User: The target is the hydrogenase maturation nickel metallochaperone HypA, from an unclassified Microbacterium.

Target sequence: MSRNVQHLDGNALAGVLAELMSTDASSLTITCAHCGAHGDMAEVSVERDAVASIVRCLSCDHTLLVILRDAGGGIRLRFEGTAEIASA

Starting minibinder: SRRAARRAVDWIAAAFLAYSANGEPIDDAPVERVMREILEAFARDQGMSDEDAARLIDGAIERGKRILRELGGGNLSPARIREFRRRLLEFFQ

Backbone model:
């Protein structure tokens, strides 16, 4: 049975981030802790399946964070390789 | 490839983070189910023969079960899941 993983960009994060904060995700920047790449949140690489989204650095492909939605509808951000998120 | 192996291991860890977020234990059965599903897709994407894929997948699952026991069993915290990921990735290197 094949595994279904969607490949998206950071624009796919707009809805989930709007639930956590009032700021539009497209107005944020993110810095990778592994390679130092800095850029727009909207342009990050996103892989998503039924249970999680993995956000990856476009430059080095290392995980920046994992986004989870639990059974109660709550959202969790697990930061794994993000040095900074900032307003533009 | 090394990048592909890391991506597969990252997805295994993400699945376990979802278990943790839902209060679900990460026992041998979830370890086997999660790892088999993800690693079968990985092996297909790498073009591995059935024999080589089975050997890799069975070995990786056994390593994952051992790591799980070393980390204290089924109710792993996110910090322990990160350590699981790190140790499992070493198996692929």

All structures and outcomes here are computed predictions, and none is measured in an experiment.

The first step makes the swaps A15K, L17F and A21I in the binder's helix 1. How does it fare?

Advisor: It scores above the starting design and becomes the template, the design that further swaps build on. Ala15 has no steady contact, whereas Lys15 forms a salt bridge with target Asp49 and touches Val51, though it nears the target's positive Arg3. Phe17 keeps leucine's contact with target Leu68 and trades Val66 for Arg78 and Glu80. Ile21 reaches target Leu68 and Asp70 as well as Arg76. Fuller packing and the new charge pair probably help, but no single swap can take the credit.

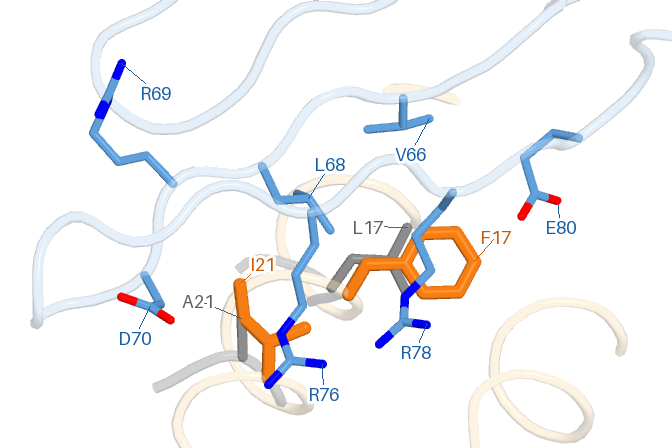
L17F and A21I near target Leu68, Asp70, Arg76 and Arg78, with old side chains gray, new ones orange and target residues blue. Only one of the repeated predictions is pictured each time, with dashes for its possible hydrogen bonds; only those that persist from model to model count as bonds in the text.

User: What about R6G, R7Q and D10M, early in helix 1?

Advisor: This scores far below the template and is dropped. In the template, binder Arg6 and Arg7 form salt bridges with target Asp61, while binder Asp10 pairs with target Arg56 and hydrogen-bonds to Thr63. The variant cannot be placed reliably, plausibly because all three charges are gone. Glycine may also loosen the helix.

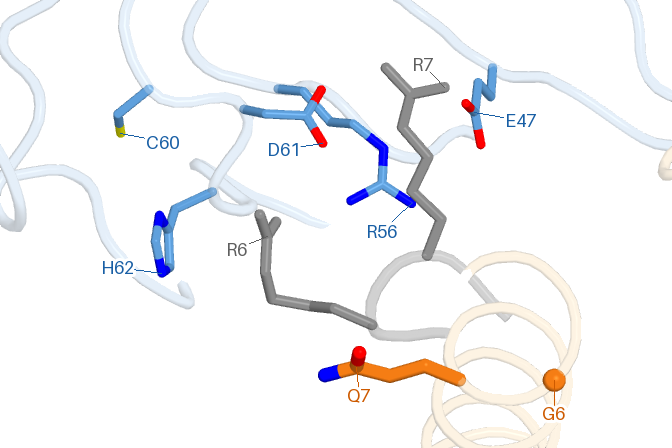
R7Q and R6G laid onto the template's pose, near target Arg56, Asp61 and His62.

User: How do W11R in helix 1, I38Q in helix 2 and R82D in helix 4 do?

Advisor: They score far below the template, which stays. Binder Trp11 normally lies against target Arg3, Val5, Ala52, Ile54 and the stretch from Glu47 to Asp49, with a hydrogen bond to Glu47. Binder Ile38 touches target Arg3, and binder Arg82 pairs with target Glu80. The new arrangement is uncertain. Losing the broad tryptophan ring is a likely cost, though this step does not isolate it.

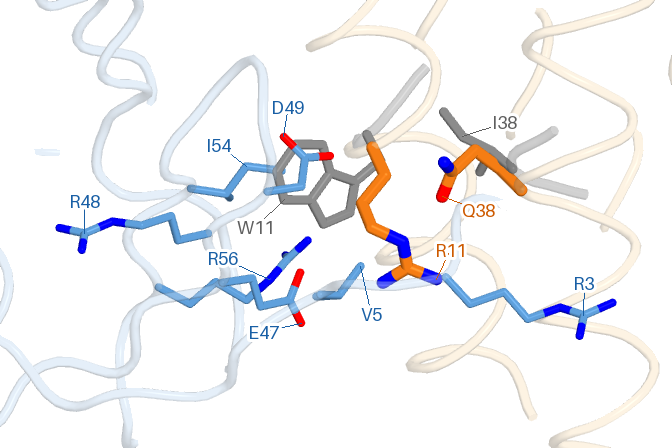
W11R and I38Q beside target Arg3, Val5, Glu47, Asp49 and Ile54.

User: What does S20D in helix 1 do?

Advisor: It scores above the template and is carried forward. Ser20 has no lasting partner, but Asp20 forms a salt bridge with target Arg78. That pairing of opposite charges probably accounts for the gain in this setting.

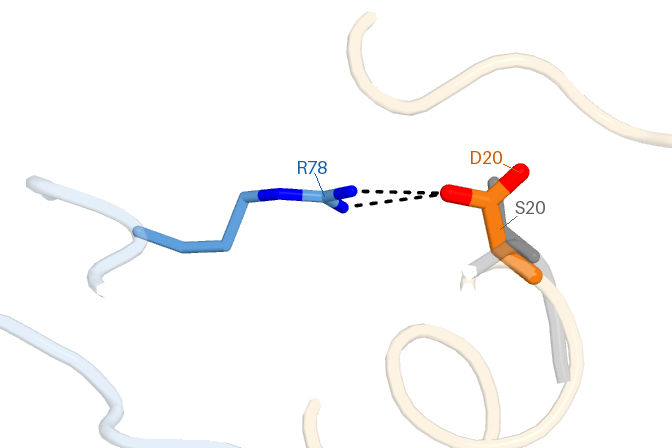
S20D beside target Arg78.

User: And I38Y in helix 2?

Advisor: That swap scores below the template and is set aside. Ile38 rests against target Arg3, whereas Tyr38 meets target Ser2 and hydrogen-bonds to Asp49. Binder Asp45 gains a hydrogen bond to the backbone of target Met1, but target Arg3 loses its packing with binder Trp11 and its salt bridge with binder Glu37. The larger ring seems to rearrange the target's N-terminal loop, at a net cost here.

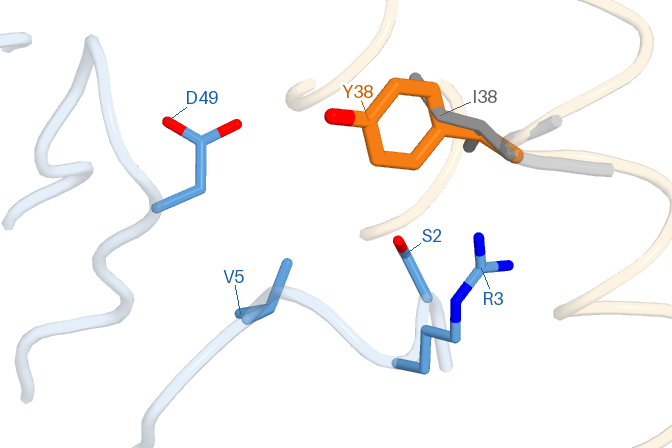
I38Y among target Ser2, Arg3, Val5 and Asp49.

User: What happens with K15N, D20I and I38T together?

Advisor: The result scores far below the template, so none is kept. Asn15 still touches target Val51 but lacks lysine's salt bridge to Asp49. Ile20 gives up the bridge to target Arg78, and the smaller Thr38 only grazes target Arg3. Binder Ala14 also loses contact with target Ile54. These losses probably add up.

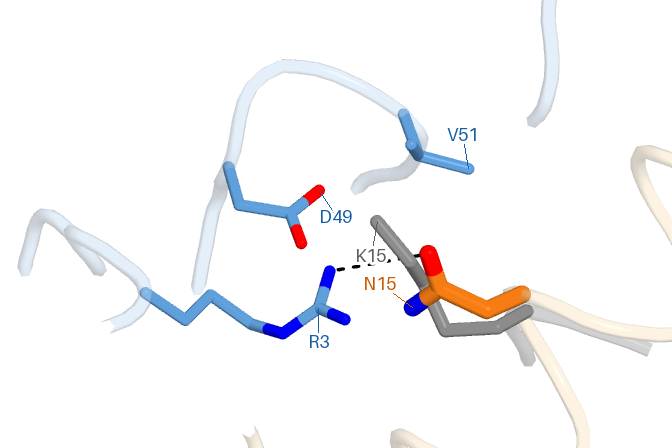
K15N near target Arg3, Asp49 and Val51.

User: How does R6N fare alone?

Advisor: It scores below the template, and Arg6 stays. The arginine forms a salt bridge with target Asp61, hydrogen-bonds to that residue's backbone and leans on His62. Asn6 makes no steady contact, which suggests that a short, neutral side chain cannot engage this target loop.

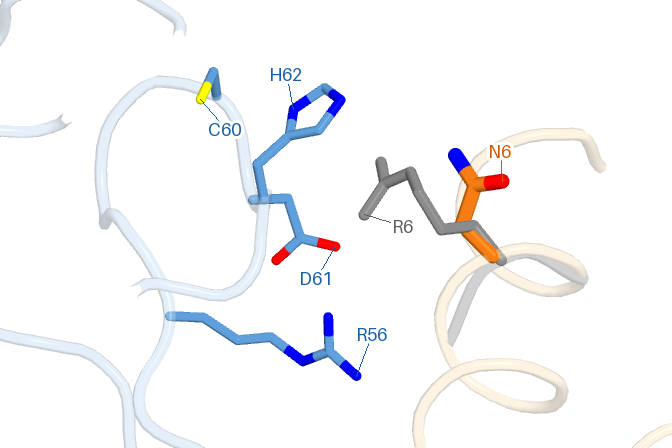
R6N near target Arg56, Asp61 and His62.

User: What comes of A14M and D20Y in helix 1, with I38E?

Advisor: This step scores far below the template and is discarded. It replaces the small Ala14 against target Ile54, the Asp20 paired with target Arg78, and the Ile38 beside target Arg3. No dependable pose emerges, so crowding by methionine is only one possible cause.

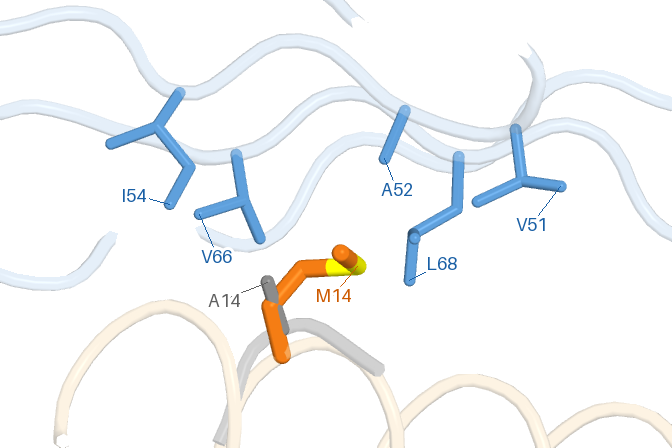
A14M among target Ala52, Ile54, Val66 and Leu68.

User: And A14L by itself?

Advisor: Leucine scores far below the template, so alanine remains. Where Ala14 touches only target Ile54, Leu14 also reaches Ala52, Val66 and Leu68. However, binder Arg6, Lys15 and Phe17 lose their packing against target His62, Val51 and Glu80, respectively. Extra bulk here probably shifts the helix on the target's strands, even though the patch is hydrophobic. That would also fit the methionine variant.

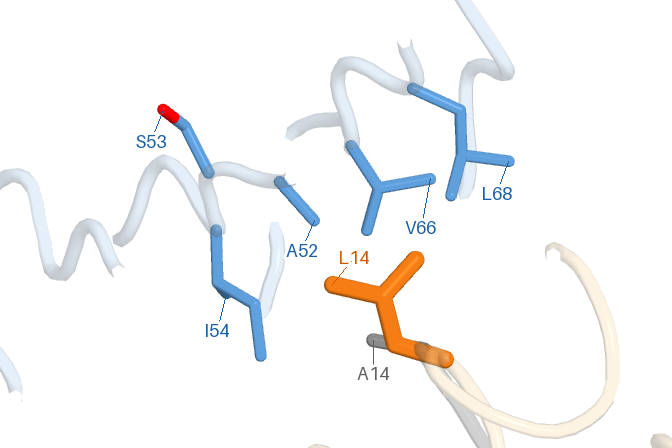
A14L facing target Ala52, Ile54, Val66 and Leu68.

User: What does R6K give?

Advisor: A design that scores below the template and is not kept. Lys6 remains near the like charge of target Arg56 but loses arginine's contacts with Asp61 and His62. Positive charge alone seems insufficient: arginine's longer reach and flat, hydrogen-bonding tip probably matter.

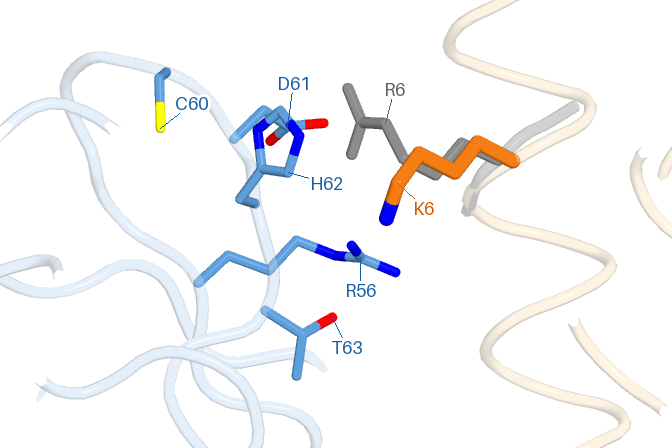
R6K near target Arg56, Asp61 and His62.

User: How about R3K, R6K and N22Y, all in helix 1?

Advisor: Together they score far below the template and are dropped. In the template, binder Arg3 and Arg6 both engage target Asp61, while binder Asn22 touches target Asp70 and hydrogen-bonds to the backbone of Ala71. The variant has no trustworthy placement. R6K is costly alone, and the further drop cannot be divided between the other swaps.

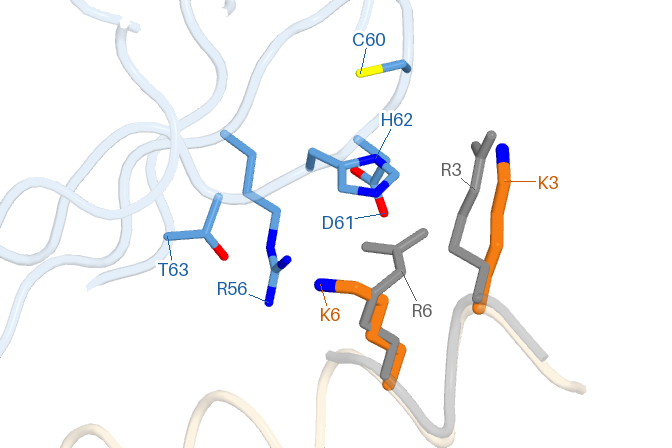
R6K and R3K near target Arg56, Asp61 and His62.

User: What about R82D alone, in helix 4?

Advisor: It scores about level with the template, which keeps Arg82. The arginine's packing and salt bridge with target Glu80 give way to two neighboring negative charges, and binder Phe17 shifts from target Glu80 to Arg78. This bridge appears to matter little, which points to W11R or I38Q as the likelier trouble in the earlier combination.

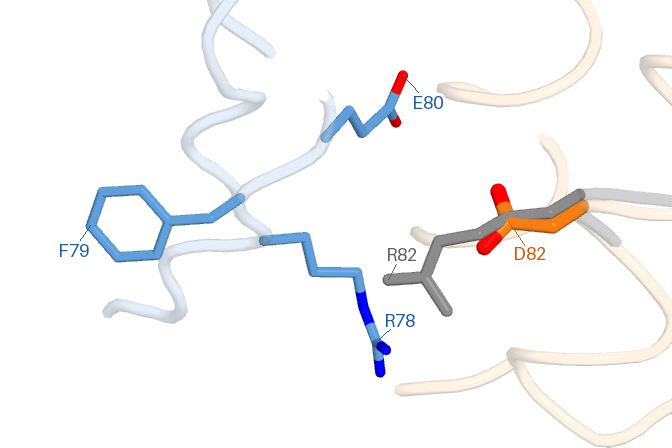
R82D beside target Arg78, Phe79 and Glu80.

User: Where do R6L, F17L and D20K land?

Advisor: They score far below the template and are left behind. Leu6 loses the hold on target Asp61 and His62, merely brushing Arg56. Leu17 touches target Leu68 and Arg78 instead of Leu68 and Glu80, and Lys20 cannot pair with Arg78. Binder Glu37 and Arg85 also lose their salt bridges. Given the single swaps at position 6, removing that arginine probably explains part of the drop.

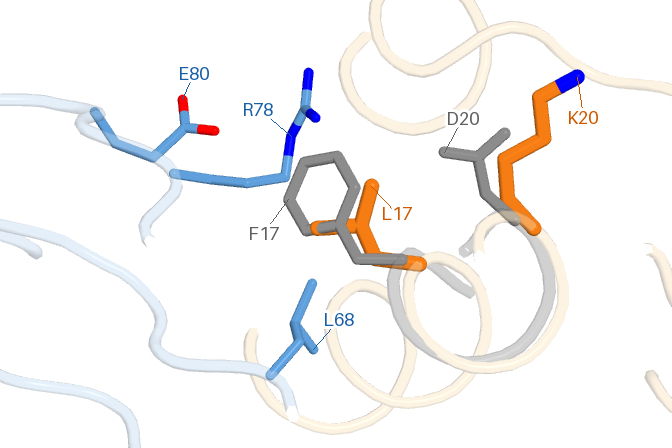
F17L and D20K near target Leu68, Arg78 and Glu80.

User: What happens with D20Y and I38Y, plus R85H in helix 4?

Advisor: This combination scores above the template and replaces it. Tyr38 again leaves target Arg3 to touch Ser2 and hydrogen-bond to Asp49. Tyr20 loses the bridge to target Arg78 and finds no steady partner, while His85 only skims target Glu80, arginine's former partner. Elsewhere, binder Asp10 gains packing against target Arg56, and binder Phe17 moves from target Glu80 to Arg78. The contacts do not readily explain the gain, since salt bridges vanish and I38Y alone is unfavorable. The swaps' effects seem to depend on one another.

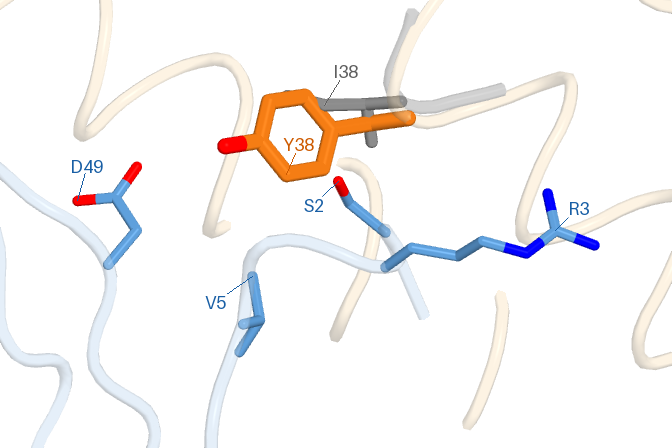
I38Y with target Ser2, Arg3, Val5 and Asp49.

User: How do R6L, R7Y and A14S fare?

Advisor: They score far below the new template, which stands. Both arginines that bridge to target Asp61 are removed, and a polar serine replaces the alanine against target Ile54. The prediction settles on no reliable pose, but the lost charge pairs are a plausible cause.

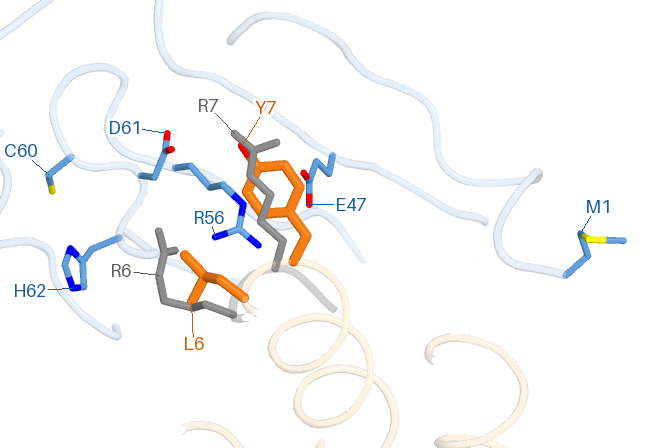
R7Y and R6L near target Glu47, Arg56, Asp61 and His62.

User: And R7I, F17Y and I21V, along helix 1?

Advisor: That set scores far below the template and is not adopted. Ile7 still lies against target Arg56 but cannot bridge to Asp61. Tyr17 keeps phenylalanine's contacts with target Leu68 and Arg78, while the shorter Val21 loses Leu68 and retains Asp70 and Arg76. These losses may outweigh binder Arg82's new bonds to target Glu80 and the backbone of Phe79.

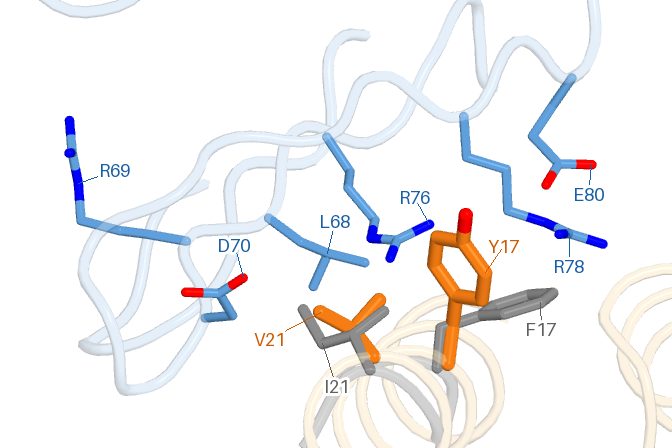
I21V and F17Y near target Leu68, Asp70, Arg76 and Arg78.

User: What about R3K and D10E in helix 1, with F42Y in helix 2?

Advisor: The variant scores far below the template, which is unchanged. Binder Lys3 touches target Asp61 as arginine does. Glu10 keeps the salt bridge to target Arg56 and the hydrogen bond to Thr63, losing only the packing against Arg56. Neither residue at binder position 42 steadily contacts the target. Such small contact changes do not explain so large a drop.

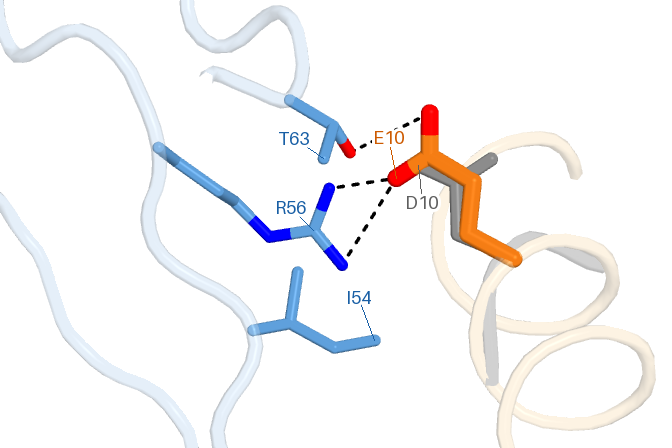
D10E near target Ile54, Arg56 and Thr63.

User: Which design is best overall, and what does this target want from a binder?

Advisor: The best design carries A15K, L17F, S20Y, A21I, I38Y and R85H. It scores far above the start, and its interface is predicted with confidence.

Final sequence: SRRAARRAVDWIAAKFFAYYINGEPIDDAPVERVMREYLEAFARDQGMSDEDAARLIDGAIERGKRILRELGGGNLSPARIREFHRRLLEFFQ

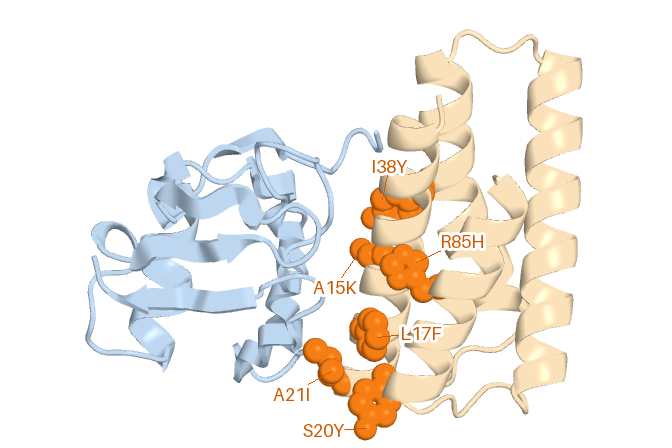
The whole final complex, with the target pale blue, the binder pale orange and side chains that differ from the start as orange spheres.

The predictions favor an interface carried by binder helix 1. At one end, Arg6 and Arg7 pair with target Asp61, and binder Asp10 meets target Arg56 and Thr63. In the middle, they favor the broad Trp11 and a small Ala14 against target Ile54, with binder Lys15 bridging to target Asp49. Farther along, hydrophobic Phe17 and Ile21 cover target Leu68, and binder Asn22 hydrogen-bonds to the target's backbone. Single swaps support Arg6 and Ala14, while the others rest on contacts and grouped swaps.

Binder Tyr38 meets target Ser2 and Asp49, but is favored only alongside Tyr20 and His85. The salt bridge from binder position 20 helps in one setting without being essential, and those from helix 4 appear dispensable. The predictions argue against adding bulk at position 14, replacing Arg6 even with lysine, and, less directly, giving up Trp11 or the other charge pairs early in helix 1.